Client: The target is dUTP diphosphatase from a Candidatus Pacearchaeota archaeon.

Target sequence: MNINSKTVKFIKKHNNATIPSRAHSSDSGYDITASDMSVVFNEKTGYISYIAYDTGISIEPPGNMYFLLYPRSSVRKYDLSLCNSVGVIDTSYRGNVVACFTPTFPTKSTDDIIIYNIGDRIAQLIPQLLLDITFEETSDINKTERDDGGFGSSGS

Starting binder: MLYISLKDKKGKKRVAEVKIDKKDGLRIIKISLAENVPESKVKTPDIEFEDLEGIKKQVEKALGIN

Predicted complex (target, then binder):
Amino acid sequence: MNINSKTVKFIKKHNNATIPSRAHSSDSGYDITASDMSVVFNEKTGYISYIAYDTGISIEPPGNMYFLLYPRSSVRKYDLSLCNSVGVIDTSYRGNVVACFTPTFPTKSTDDIIIYNIGDRIAQLIPQLLLDITFEETSDINKTERDDGGFGSSGS
Amino acid sequence: MLYISLKDKKGKKRVAEVKIDKKDGLRIIKISLAENVPESKVKTPDIEFEDLEGIKKQVEKALGIN
């Protein structure tokens, strides 16, 4: 196993699929592009439940790598929120990479909202190192300067 | 399976593939780009399609055309 591997294999399952990419080598996220789109309606109410953007790619990371799926900063310009907040794409997942969004307000039509188009960069993949940890129960943990004073703590 | 012919803002012919499914109380309209579709397969949906104009609008929206 090459623990320093930086290669992630991928396959295109759609003719219009695009390789994940980043604009700068300092960016942590690799943009993914929609190759098709599904609008999913609740049949009883007629409201849109979610919109799924399929990238048309599947990935094979090395055994010590997995991915988080994040929204892009551009999402604030759209009437969409990523369904899972952050998606987890496990090391062994070989299905298509799909980003699902919920409309930010109830709607029965995509005409009423601003959405990503096919061909848009719709989300980003952030590579993660897979850590193997063991939890150990204890009756006592160390104190830190912050401790449990997260919000509005005094400066004392 | 439905194939709908459209023209984009540059006048280029685009063909969309539309698949409509019902599953587990959901109605799913899947829109993708199609290439090399014979003209004989490109047609107006029959009466079984509930809203042809609505489907065309969704395809245009998905492709950034209107």

Consultant: Every structure and binding outcome here is computed, not measured.

Client: The first design puts tyrosine in place of the binder's Gly25, serine in place of Lys57 and methionine in place of Ala62. What is the predicted effect on binding?

Consultant: Decline, and a large one, with no reliable pose. In the starting design, loop residue Gly25 makes a backbone hydrogen bond with the target's Glu43. On the helix, Lys57 grazes the target's Asp111, while Ala62 rests against its Met37 and bonds to its Ile118 backbone. Bulk at either small residue could cause crowding, but no substitution is isolated. The starting design remains our template, the best so far.

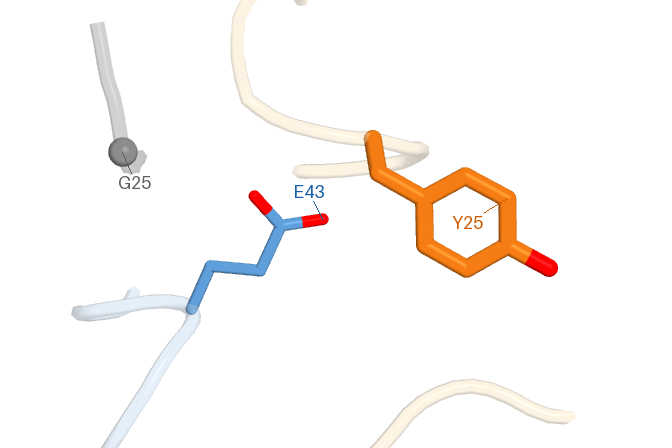
Tyrosine in place of Gly25, overlaid on the template's pose near the target's Glu43, with the old side chain gray, the new one orange and target residues blue. The close-ups each come from a single predicted structure, whose polar contacts are dashed; the text goes by what most predictions agree on, which may be fewer bonds.

Client: With lysine in place of Gly25, tyrosine in place of Ile28 and serine in place of Lys61, is the binder predicted to hold on as well?

Consultant: No, far less well, and its placement is uncertain. The template's Ile28, on the third strand, lies against the target's Val40. Its helical Lys61 hydrogen-bonds to the backbone of the target's Thr110 and Ile113 and leans on Thr110 and Ile115. Serine is probably too short for that, though either other substitution could contribute.

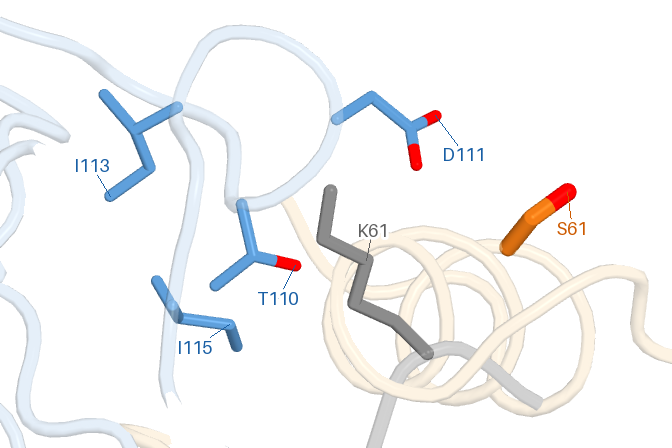
Serine in place of Lys61, overlaid on the template's pose near the target's Thr110, Asp111, Ile113 and Ile115.

Client: Is tyrosine in place of Gly25, with arginine in place of Leu26 and leucine in place of Glu35, a predicted downgrade?

Consultant: Yes, a severe one, again without a dependable pose. The binder's Glu35 only skims the target's Asn15, but its Leu26 covers the target's Val40, a nonpolar patch that arginine may suit poorly. All three designs so far also replace Gly25, which makes that residue a suspect.

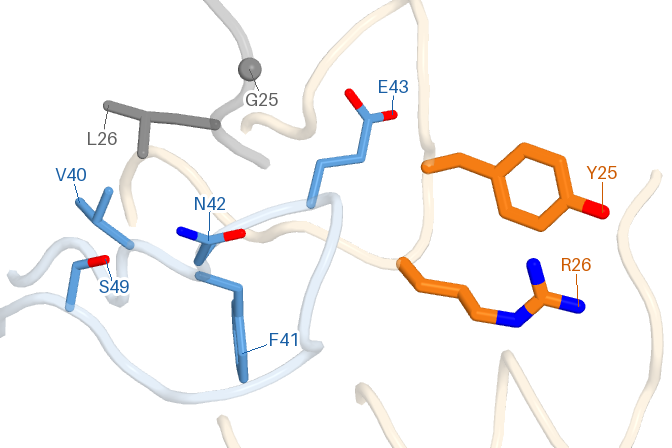
Arginine in place of Leu26 and tyrosine in place of Gly25, overlaid on the template's pose near the target's Val40, Phe41 and Glu43.

Client: What is the predicted consequence of lysine in place of Arg27?

Consultant: Essentially none. Both residues hydrogen-bond to the target's Phe41 through the backbone, so exchanging one long, positive side chain for another plausibly matters little. The template keeps arginine.

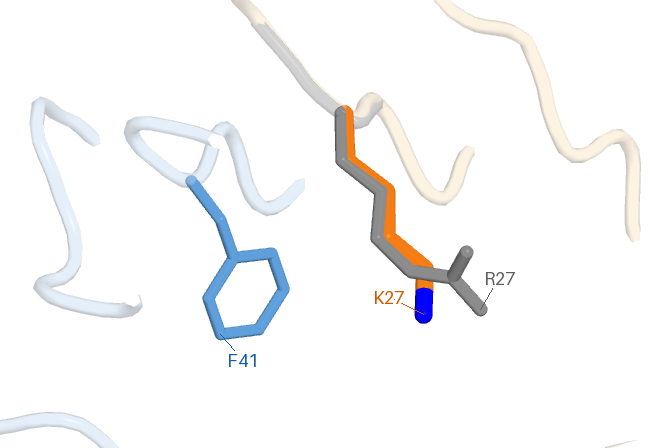
Lysine in place of Arg27, beside the target's Phe41.

Client: Does the modelled grip hold up with leucine in place of Gln58?

Consultant: Yes, and it improves. On the binder's helix, glutamine only brushes the target's Val39, Phe41 and Thr110, whereas leucine settles against Val39 and Thr110. A nonpolar side chain probably suits their methyl groups better than an amide does. The binder's Leu33 also gains contact with the target's Asn16. This becomes the template.

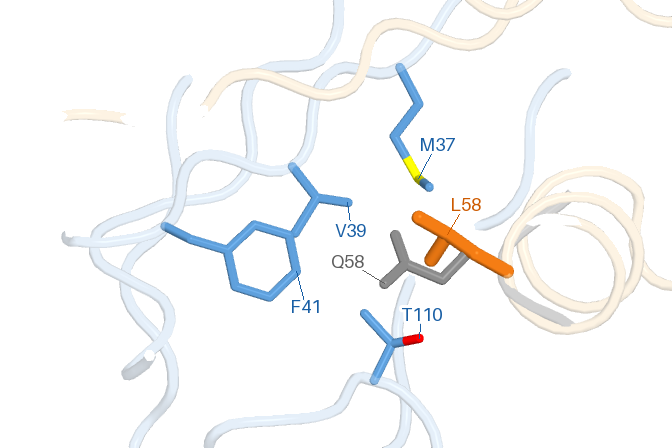
Leucine in place of Gln58, among the target's Met37, Val39, Phe41 and Thr110.

Client: Should lysine in place of Arg27, aspartate in place of Glu35 and serine in place of Glu48 count as a predicted downgrade?

Consultant: No, an upgrade, and all three join the template. Lys27 keeps the backbone bond to the target's Phe41. Asp35 loses the hydrogen bond that glutamate makes to the target's Asn15 in the previous template, and loop position 48 has no lasting contact either way. The binder's Leu33 now also meets the target's Ile118, but the contacts don't reveal which substitution helps.

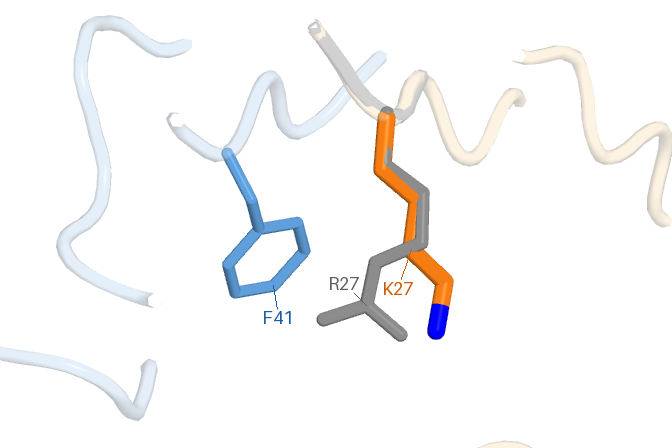
Lysine in place of Arg27, next to the target's Phe41.

Client: How would you sum up the prediction for lysine in place of Leu26, alanine in place of Ile29 and phenylalanine in place of Lys61?

Consultant: A steep decline, with no trustworthy pose. The template's Ile29 pairs with the backbone of the target's Val39 and lies against its Phe41. Alanine would shrink that contact, lysine would bring charge to the target's Val40, and phenylalanine cannot supply Lys61's side-chain hydrogen bonds. Any of these could be responsible.

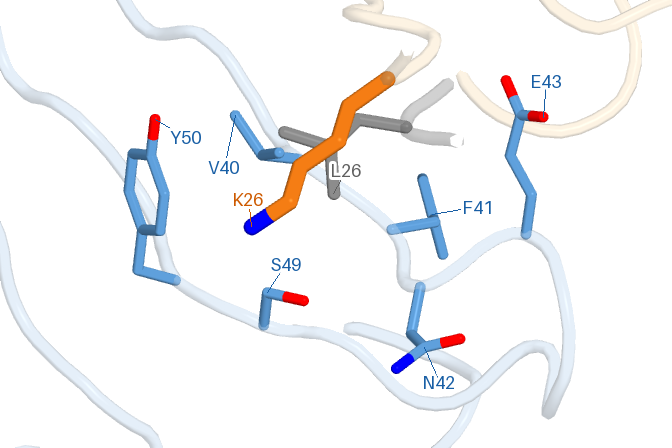
Lysine in place of Leu26, near the target's Val40, Phe41, Asn42 and Glu43.

Client: With isoleucine in place of Leu26, alanine in place of Lys27 and arginine in place of Lys30, is the predicted hold as good?

Consultant: No, it is weaker. Ala27 retains the backbone bond to the target's Phe41, and Arg30 preserves the salt bridge to its Asp36. Ile26, however, only grazes the Val40 that leucine covers. Branching nearer the backbone may fit less well there, although that change isn't isolated.

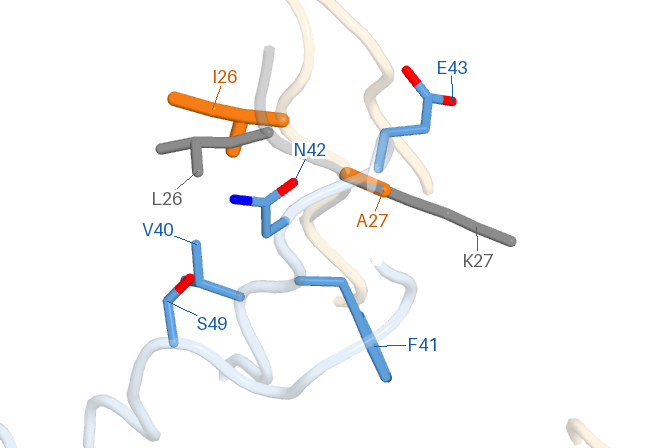
Alanine in place of Lys27 and isoleucine in place of Leu26, near the target's Val40, Phe41 and Glu43.

Client: Is glutamine in place of Ile31 a step down in the predictions?

Consultant: Yes, a long way down, and this substitution alone leaves no reliable pose. Ile31, on the third strand, pairs with the backbone of the target's Met37. Glutamine could in principle do likewise, so I infer that the side chain matters, perhaps because isoleucine favors strand geometry and suits nonpolar surroundings.

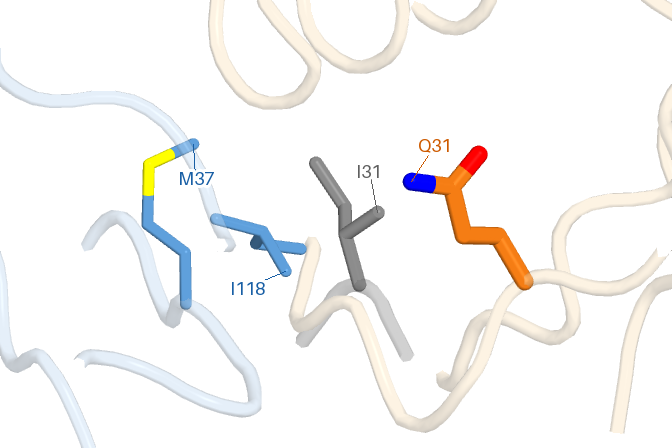
Glutamine in place of Ile31, overlaid on the template's pose near the target's Met37 and Ile118.

Client: What verdict fits the prediction for aspartate in place of the binder's Glu39, isoleucine in place of Val42 and lysine in place of Thr44?

Consultant: Improvement. None of these loop positions touches the target consistently, before or after, so contacts don't explain the gain. An effect on the binder's own fold is possible. All three enter the template.

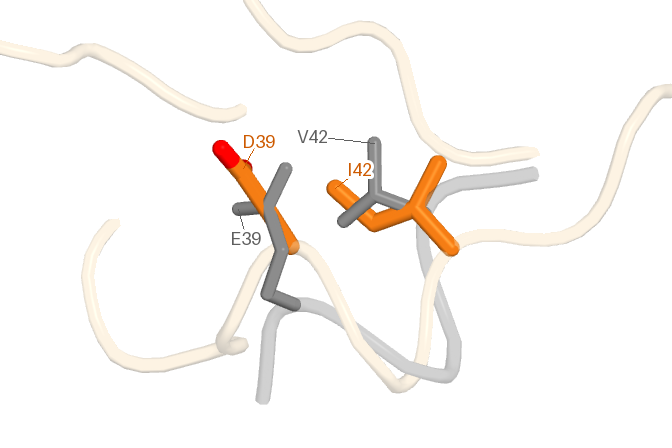
Aspartate in place of Glu39 and isoleucine in place of Val42, with no target residue close enough to draw.

Client: Is the binder expected to hold on as well with arginine in place of Gly25?

Consultant: No, less well. The backbone bond to the target's Glu43 survives, but arginine brings positive charge near the target's Lys44. Repulsion may contribute. Since designs with uncharged tyrosine here also fare badly, glycine's small size or backbone freedom may matter too.

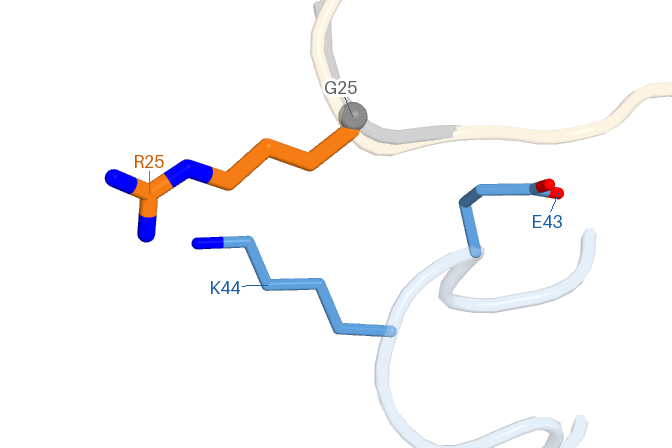
Arginine in place of Gly25, beside the target's Glu43 and Lys44.

Client: Do the predictions make leucine in place of Ile31, glutamate in place of Lys61 and lysine in place of Ala62 a downgrade?

Consultant: Yes, a large one, and the binder shifts position. Leu31 keeps the backbone bond and adds contact with the target's Met37, but neither Glu61 nor Lys62 engages the target steadily, and the binder's Leu58 leaves the target's Val39 and Thr110. New contacts, including a salt bridge from the binder's Lys9 to the target's Asp120, apparently cannot make up for the helix's losses.

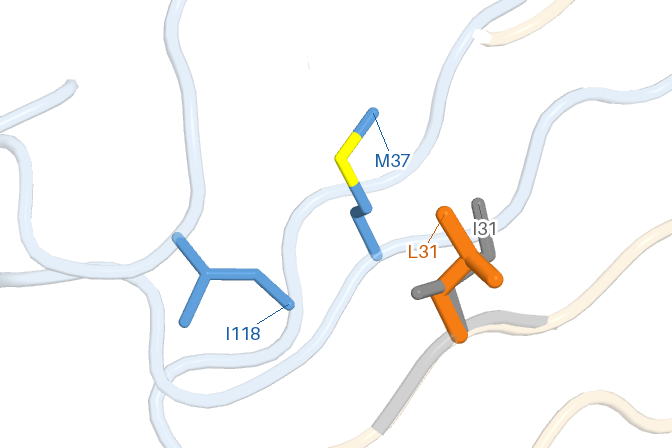
Leucine in place of Ile31, near the target's Met37 and Ile118.

Client: Briefly, what is the predicted result of isoleucine in place of Ala62?

Consultant: Decline. Isoleucine keeps alanine's contact with the target's Met37 and its backbone bond to Ile118, and adds side-chain contact with Ile118. The binder's Ser32 also gains a hydrogen bond to the target's Asp36. Those contacts don't explain a loss, but alanine may simply fit the space and the helix better.

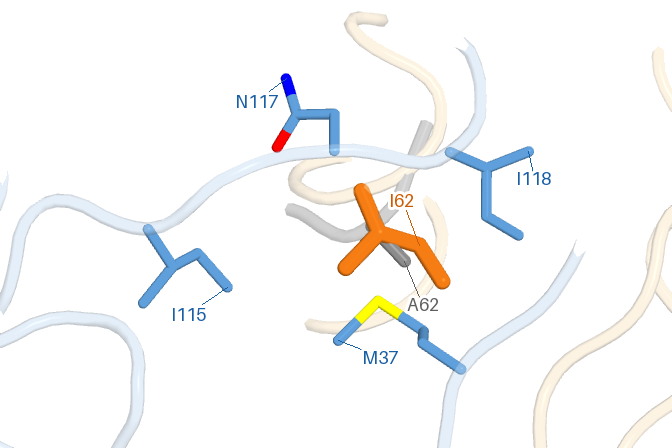
Isoleucine in place of Ala62, among the target's Met37, Ile115, Asn117 and Ile118.

Client: With leucine in place of Ile31, threonine in place of Lys61 and tyrosine in place of Gly64, does the predicted grip last?

Consultant: No, it weakens greatly. Leu31 again pairs with and touches the target's Met37. Thr61 still meets the target's Ile115 but lacks lysine's hydrogen bonds to Thr110 and Ile113. In the loop after the helix, Tyr64 loses glycine's faint contact with the target's Asn117. The missing lysine bonds are a plausible cause, though not a demonstrated one.

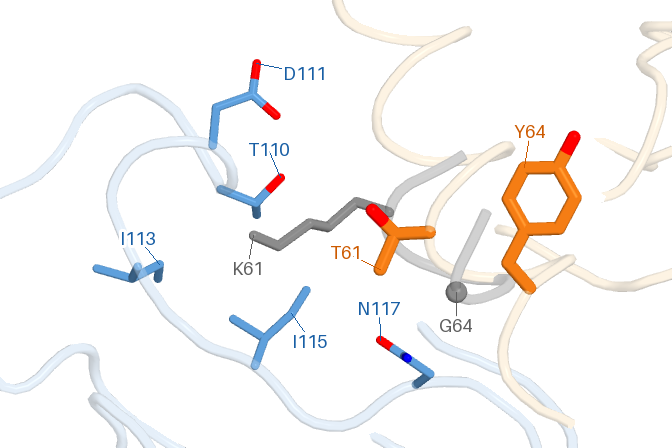
Threonine in place of Lys61 and tyrosine in place of Gly64, near the target's Thr110, Ile113, Ile115 and Asn117.

Client: Would tryptophan in place of Ile28, serine in place of Leu33 and histidine in place of Leu63 be a predicted downgrade?

Consultant: Yes, a major one, with no credible pose. Tryptophan may be too bulky against the target's Val40, and serine too small to replace Leu33 against its Asn16 and Ile118. The template's Leu63 only skims the target's Asn117 and Ile118. Their separate effects are unknown.

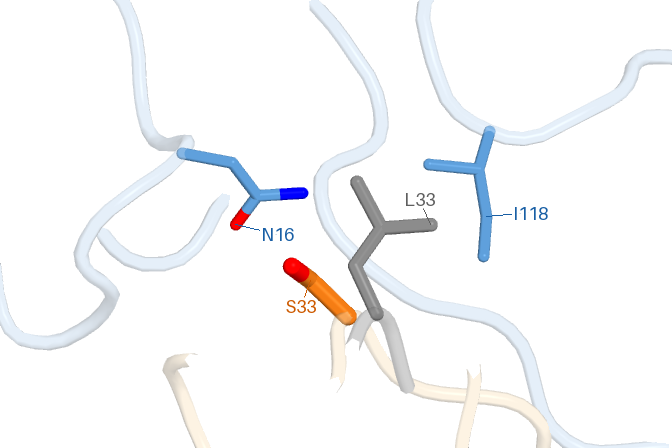
Serine in place of Leu33, near the target's Asn16 and Ile118.

Client: What verdict describes the prediction for methionine in place of Ile31?

Consultant: Decline. Methionine keeps the backbone bond and adds contact with the target's Met37, but the binder's Leu33 loses the target's Asn16 and Ile118, and its Leu58 loses Val39, despite gains at the binder's Ser32 and Leu63. Being nonpolar seems insufficient here; isoleucine's branched shape may keep the surrounding contacts aligned.

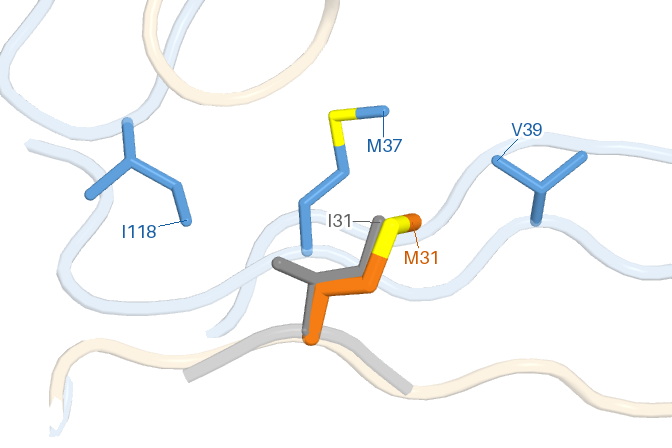
Methionine in place of Ile31, near the target's Met37, Val39 and Ile118.

Client: Is the modelled hold as firm with tryptophan in place of Lys27?

Consultant: No, it loosens. The backbone bond to the target's Phe41 stays and the ring reaches its Glu43, but the binder's Lys30 now touches the target's Asp36 without forming a salt bridge. That loss, or removing positive charge near Glu43, may outweigh the added contact.

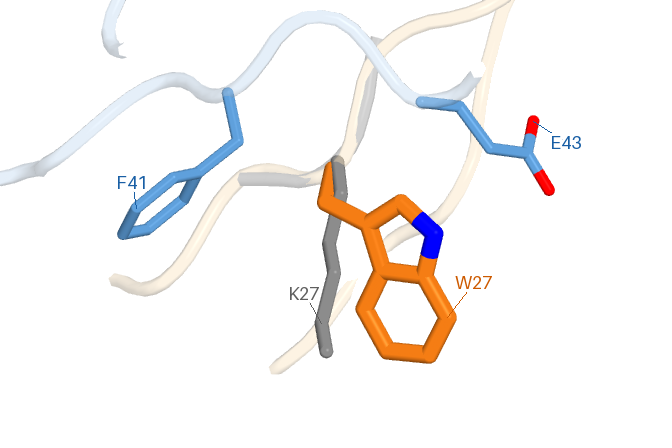
Tryptophan in place of Lys27, beside the target's Phe41 and Glu43.

Client: Is alanine in place of Ile28, with methionine in place of Ile31 and valine in place of Gly64, expected to be a downgrade?

Consultant: Yes, a large one. Ala28 hardly reaches the target's Val40, which isoleucine covers. Met31 again touches the target's Met37 while the binder's Leu33 loses Asn16, and Val64 gains contact with the target's Asn117. Methionine alone causes a smaller predicted decline, so the other substitutions probably add to it, perhaps by uncovering Val40.

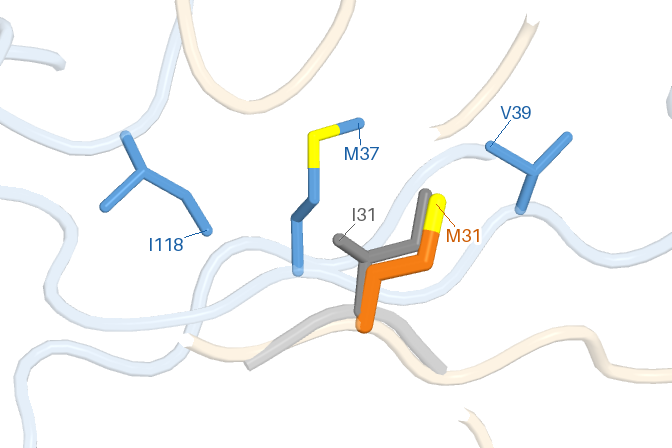
Methionine in place of Ile31, with the target's Met37, Val39 and Ile118.

Client: What is predicted for methionine in place of Ile28, glutamine in place of Ala62 and isoleucine in place of Leu63?

Consultant: Decline. Met28 touches the target's Ser38 as well as Val40, and Gln62 hydrogen-bonds to its Asn117 and the backbone of Tyr116 and Ile118. However, Ile63 has no lasting contact, the binder's Leu58 loses the target's Val39, and its Lys61 no longer rests against Thr110. The new polar contacts may come at the expense of the helix's fit.

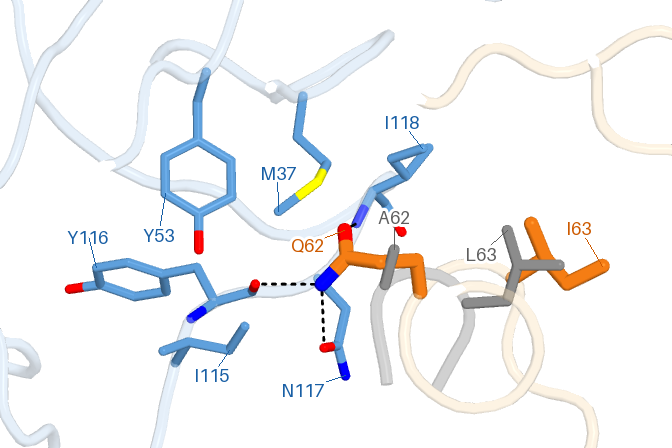
Glutamine in place of Ala62 and isoleucine in place of Leu63, near the target's Met37, Tyr116, Asn117 and Ile118.

Client: Which design comes out best overall?

Consultant: The template carrying Lys27, Asp35, Asp39, Ile42, Lys44, Ser48 and Leu58. It is predicted to bind far better than the start, with a confidently modelled interface.

Final binder: MLYISLKDKKGKKRVAEVKIDKKDGLKIIKISLADNVPDSKIKKPDISFEDLEGIKKLVEKALGIN

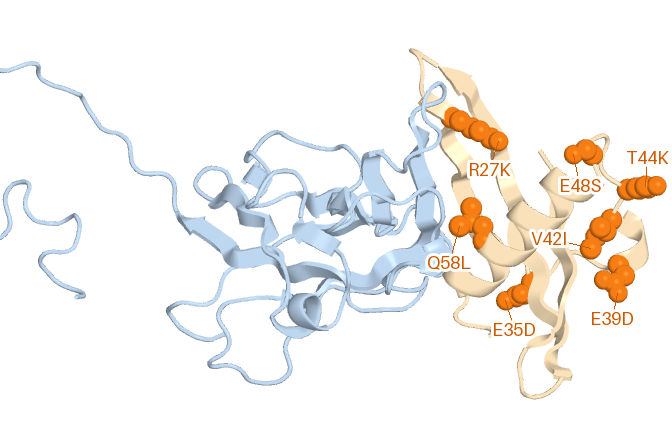
The final complex, with the target pale blue, the binder pale orange and side chains that differ from the start as orange spheres.

Client: What does this target want from a binder?

Consultant: The predictions favor a strand paired along the target's edge, with binder positions 25, 27, 29 and 31 bonding to the backbone of its Glu43, Phe41, Val39 and Met37. They prefer glycine at 25, lysine or arginine at 27, and isoleucine at 31. Medium-sized nonpolar side chains supply the packing: the binder's Leu26 and Ile28 on the target's Val40, Ile29 on its Phe41, and Leu33 on its Asn16 and Ile118. The binder's Lys22 and Lys30 add salt bridges to the target's Glu43 and Asp36.

On the helix, the predictions favor leucine at 58 against the target's Val39 and Thr110, and a small alanine at 62 against its Met37. Lysine at 61 reaches the backbone of the target's Thr110 and Ile113, and every design replacing it fares far worse, though always alongside other substitutions.

They argue against positive charge near the target's Lys44, a polar or unbranched replacement for the binder's Ile31, and extra bulk at binder positions 27 or 62, even when it adds contacts.